User: The target is a DUF1653 domain-containing protein from Curtobacterium sp. MCSS17_008, and the binder is a nanobody.

Target: MAPGRYRHFKGGEYEVVLVAKDVETEESVVVYQALYGERGHWVRSLEDFTSHVSRDGYEGPRFIRQH

Starting nanobody: EVQLVESGGGLVQPGGSLRLSCAASGRTFSLKRMAWFRQAPGQEREFVAGINLRYGRTLYADSVRGRFTNSRDNSKNTLYLQMNSLRAEDTAVYYCAADDKNGGPDMTAEFNYDYWGQGTLVTVSS

How does this design sit on the target?

Reply: It docks through its CDR3 loop. Numbering sequentially along each chain, the binder's Asp99, Asp100 and Asp114 form salt bridges with a basic patch containing target Lys10 and Arg55. Binder Pro105 rests against target Tyr14, Tyr32 and Trp42, while binder Asp106, Ala109 and Phe111 gather around target Tyr36. All structures and changes in binding here come from computation, not measurement.

User: What happens with threonine in place of the binder's Asp100?

Reply: Predicted affinity is essentially unchanged, so the starting design remains the reference, the best so far against which each variant is judged. The salt bridge to target Arg55 disappears and threonine makes no lasting contact, suggesting that the bridge is dispensable in this setting.

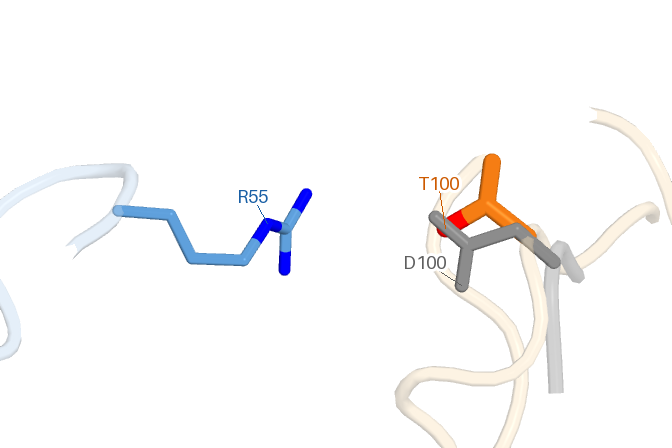
Threonine in place of Asp100 near target Arg55, with the old side chain gray, the new one orange and target residues blue. In every panel, a dashed line is a polar contact in that particular model; only those that persist from model to model count as bonds in the text.

User: And tryptophan in place of Gly103?

Reply: Predicted affinity decreases sharply. Glycine's backbone hydrogen-bonds to target Arg44, whereas the tryptophan variant cannot be placed reliably. The loop may lack room for so large a ring.

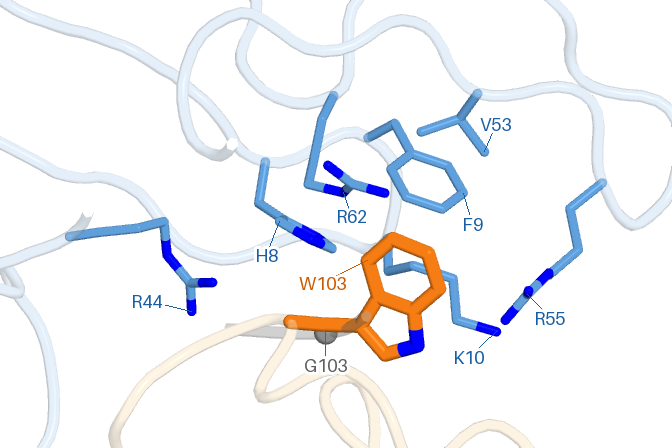
Tryptophan in place of Gly103, with target residues including His8, Phe9 and Arg44.

User: What about glycine in place of Phe111?

Reply: There is a large decrease in predicted affinity. Phenylalanine lies against target Gly11, Gly12 and Tyr36, and without it the binding arrangement is uncertain. Its flat ring probably suits the exposed backbone of those glycines.

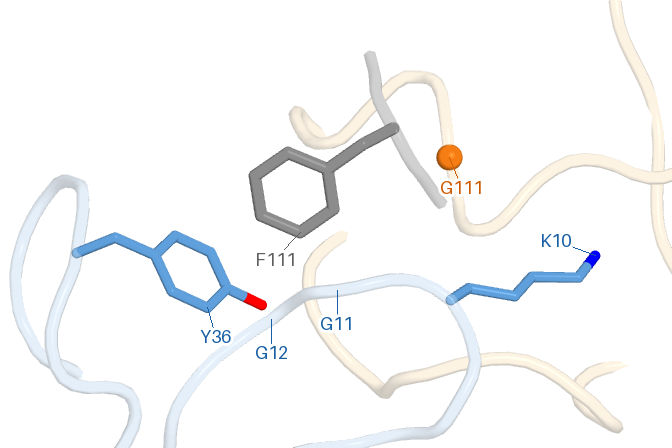
Glycine in place of Phe111, with target Lys10, Gly11, Gly12 and Tyr36.

User: How does aspartate in place of Asn102 fare?

Reply: Predicted affinity increases, and this variant becomes the reference. Asparagine touches target Arg55 and hydrogen-bonds to Arg62. Aspartate, similar in shape but negatively charged, forms salt bridges with both, which likely explains the gain. It also meets target Phe9 and keeps the backbone hydrogen bond to target His8, to which binder Gly104 now bonds too.

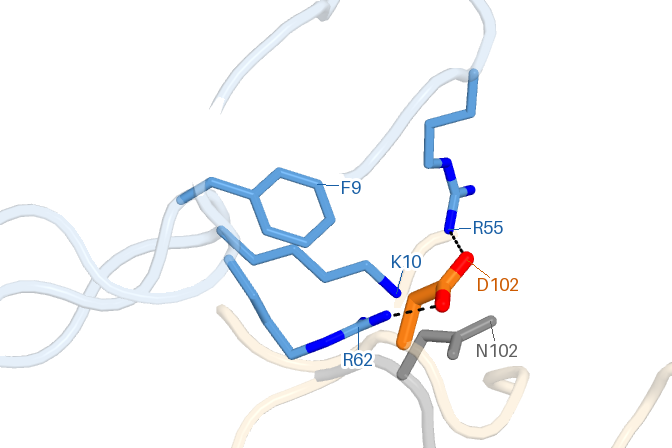
Aspartate in place of Asn102, with target Phe9, Lys10, Arg55 and Arg62.

User: What does isoleucine in place of Met107 do?

Reply: It decreases predicted affinity. Neither side chain stays in touch with the target, so the contacts do not explain the loss.

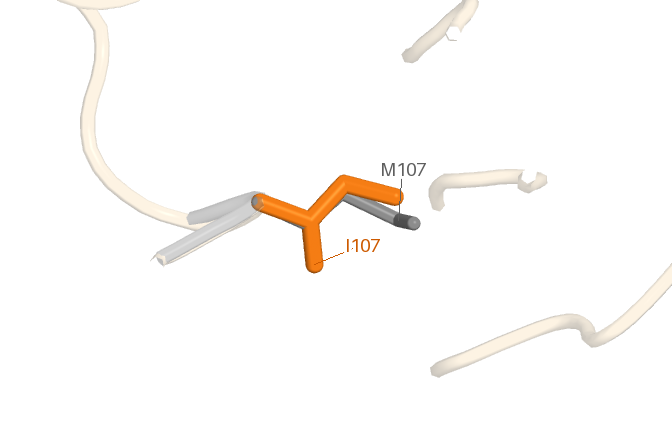
Isoleucine in place of Met107, with no target residue near enough to draw.

User: And alanine in place of Gly104?

Reply: Predicted affinity decreases greatly. The backbone hydrogen bond to target His8 gives way to simple packing. Binder Pro105 and Asn112 gain hydrogen bonds, but Asp99 loses its bridge to target Lys10 and Phe111 leaves target Gly11. Even a methyl group seems enough to reshape the loop.

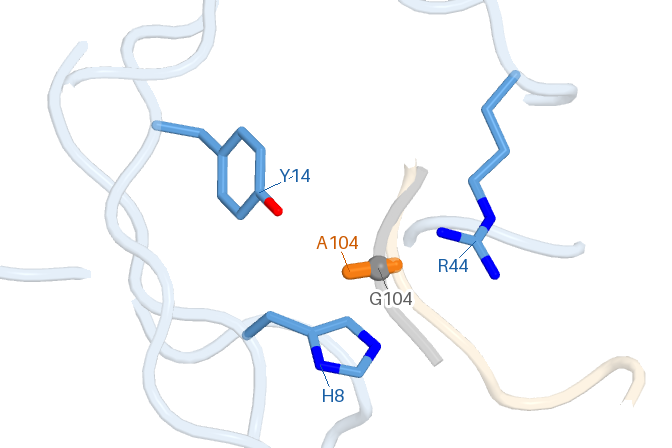
Alanine in place of Gly104, with target His8, Tyr14 and Arg44.

User: What about tryptophan in place of Asp100?

Reply: This mutation decreases predicted affinity. In the current reference, aspartate pairs with target Lys10 and Arg55. Tryptophan only leans on Arg55, and binder Gly104 loses its bond to target His8. Bulk appears a poor substitute for charge here.

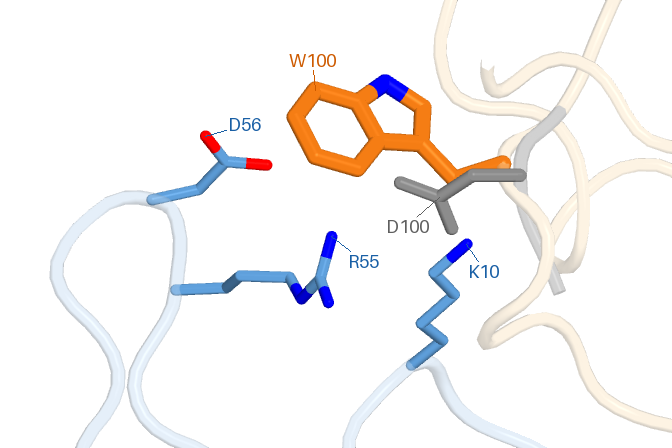
Tryptophan in place of Asp100, with target Lys10, Arg55 and Asp56.

User: How about glutamate in place of Gly103?

Reply: A steep decrease in predicted affinity follows. Glutamate trades the backbone bond to target Arg44 for hydrogen bonds to His8, packing against His8 and Phe9, and salt bridges to Arg55 and Arg62. However, binder Asp99, Gly104 and Asp106 lose contacts with target Lys10, His8 and Trp42, respectively. Attractive local contacts apparently come at the expense of the whole loop's fit.

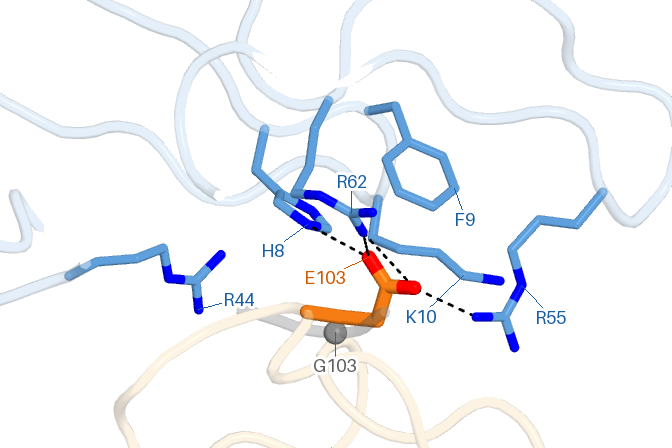
Glutamate in place of Gly103, with target residues including His8, Arg44, Arg55 and Arg62.

User: What happens with arginine in place of Asp102?

Reply: Predicted affinity decreases markedly. The salt bridges to target Arg55 and Arg62 vanish, and a positive charge now sits beside Arg62. Repulsion probably outweighs the new packing and backbone bond to that residue. Binder Asp99, Gly104 and Asp106 also lose contacts.

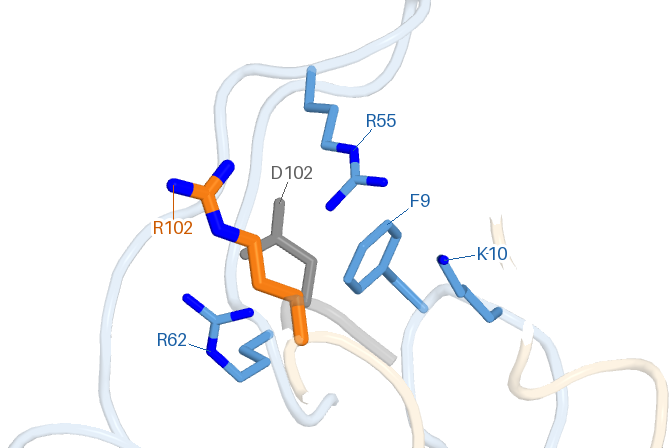
Arginine in place of Asp102, with target Phe9, Lys10, Arg55 and Arg62.

User: And histidine in place of Phe111?

Reply: Here predicted affinity decreases. Histidine still covers target Gly11, Gly12 and Tyr36, and adds a hydrogen bond to the Gly11 backbone. The contacts alone do not account for the loss, though a smaller, more polar ring may be less favorable to bury.

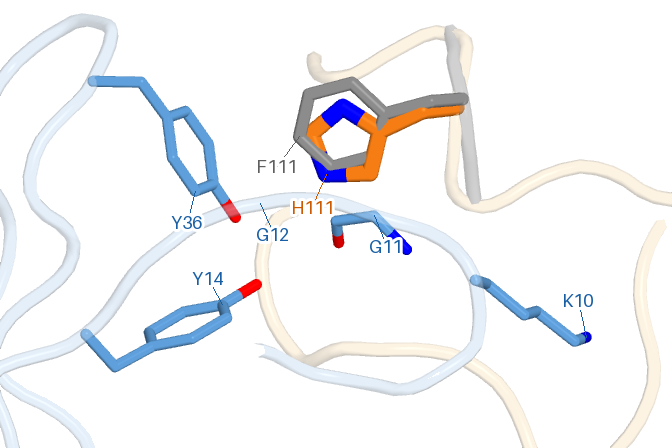
Histidine in place of Phe111, with target residues including Gly11, Gly12 and Tyr36.

User: What does lysine in place of Gly103 do?

Reply: It strongly decreases predicted affinity. Lysine contacts target His8, Lys10, Gly11 and Tyr14, while the backbone bond to target Arg44 passes to binder Asp102. Binder Asp99, Gly104 and Phe111 lose contacts. Aromatic, acidic and basic replacements all fare poorly, suggesting a need for glycine's small size or backbone freedom.

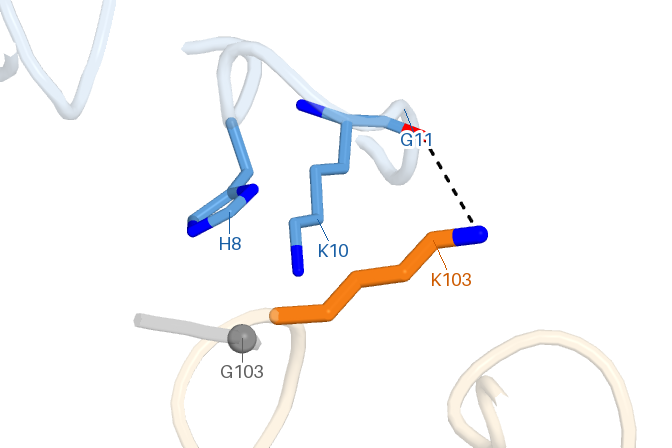
Lysine in place of Gly103, with target His8, Lys10 and Gly11.

User: What about leucine in place of Tyr113?

Reply: Predicted affinity increases, making this variant, with Asp102 and Leu113, the reference. Neither tyrosine nor leucine holds a contact with the target, so the effect is probably indirect. Binder Asn112 gains a hydrogen bond to target Tyr36, while binder Asp114 settles against target Arg55 and binder Tyr115 hydrogen-bonds to it. These gains may outweigh the loss of the binder's Asp99 salt bridge and its Gly103 and Gly104 backbone bonds.

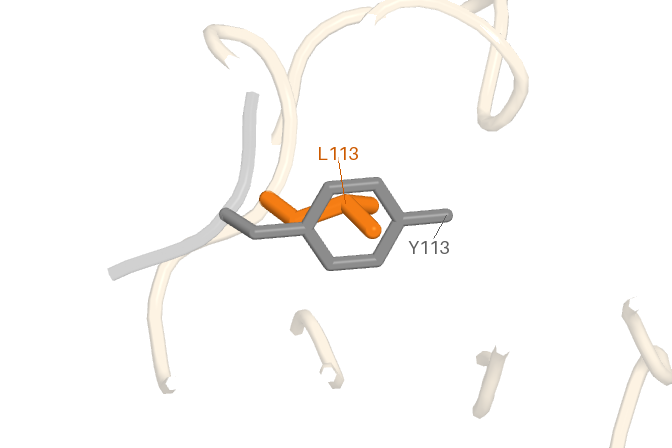
Leucine in place of Tyr113, with no target residue within drawing distance.

User: How does leucine in place of Lys32, in the binder's CDR1, fare?

Reply: The variant shows a decrease in predicted affinity. Neither residue engages the target consistently. Binder Gly103 regains its bond to target Arg44 and Asp114 loses its packing against target Arg55, but these shifts offer no clear explanation.

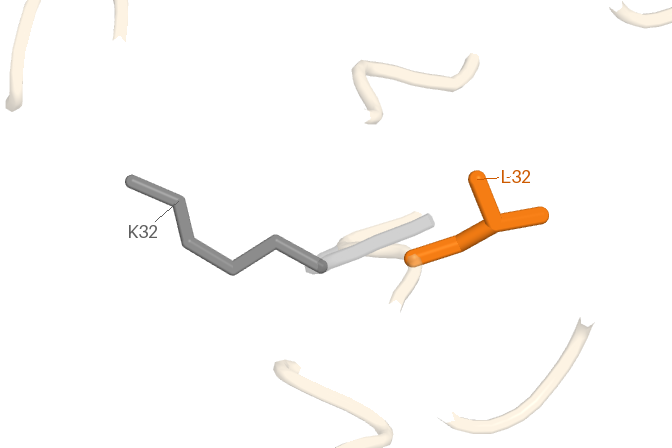
Leucine in place of Lys32, with no target residue close enough to show.

User: What does threonine in place of Asp100 do in this reference?

Reply: This time predicted affinity decreases. The salt bridge to target Arg55 dwindles to a glancing contact, and that arginine also loses its packing with binder Asp114 and its hydrogen bond with Tyr115. The starting design lacks those interactions and tolerates the mutation, so Asp100 may now be holding Arg55 in position for them.

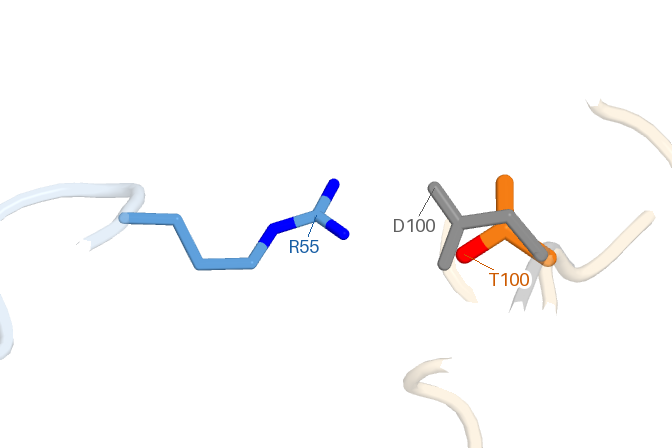
Threonine in place of Asp100, with target Arg55.

User: And lysine in place of Gly103, in this reference?

Reply: Again the decrease in predicted affinity is large. Glycine now only grazes target His8, Lys10 and Arg44. Lysine makes backbone hydrogen bonds to His8 and Arg44, but binder Asp114's packing and Tyr115's hydrogen bond with target Arg55 are lost. Glycine's value therefore seems to lie in loop shape more than direct contact.

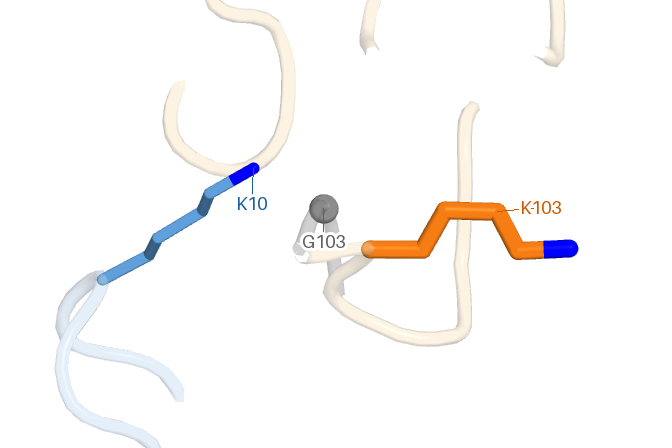
Lysine in place of Gly103, with target Lys10.

User: What about leucine in place of Asp99?

Reply: Predicted affinity decreases. Aspartate has no persistent target contact in this reference, and neither does leucine. Binder Asp102 and Gly103 gain backbone bonds to target His8 and Arg44, while Tyr115 loses its bond to target Arg55, hinting at an indirect effect on the loop.

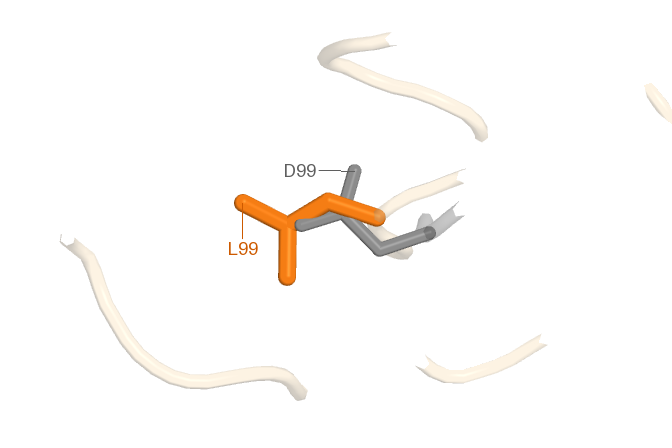
Leucine in place of Asp99, with no target residue near enough to appear.

User: Which design is best overall?

Reply: It is the one with aspartate in place of Asn102 and leucine in place of Tyr113. Its predicted affinity is far above that of the starting design, though confidence in the modelled interface is moderate.

Final nanobody: EVQLVESGGGLVQPGGSLRLSCAASGRTFSLKRMAWFRQAPGQEREFVAGINLRYGRTLYADSVRGRFTNSRDNSKNTLYLQMNSLRAEDTAVYYCAADDKDGGPDMTAEFNLDYWGQGTLVTVSS

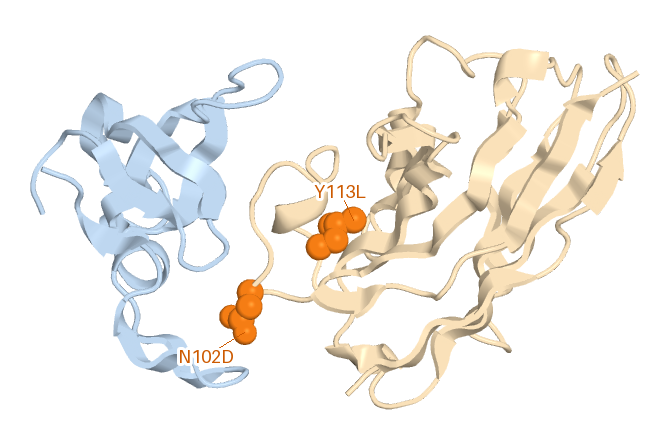
The whole final complex, with the target pale blue, the binder pale orange, and the mutated side chains, Asp102 and Leu113, as orange spheres.

User: What does this target want from a binder?

Reply: The predictions favor acidic CDR3 side chains facing the target's basic patch. Binder Asp102 pairs with target Arg55 and Arg62, Asp114 with target Lys10 and Arg55, and Asp100 with target Arg55, to which binder Tyr115 also hydrogen-bonds.

They also favor a nonpolar aromatic ring at binder position 111, over target Gly12 and Tyr36. Binder Pro105, Asp106, Ala109 and Asn112 meet the target's aromatic surface, although no variant tests them. Leucine is preferred to tyrosine at 113, apparently for how its neighbors settle.

The predictions favor keeping glycine at binder positions 103 and 104, even when a replacement offers more contacts. They argue against a positive charge at 102, a smaller or more polar residue at 111, and removing the acid at 100 in the final design. They also disfavor the replacements tried at binder Lys32, Asp99 and Met107, so a residue without target contacts is not necessarily free to change.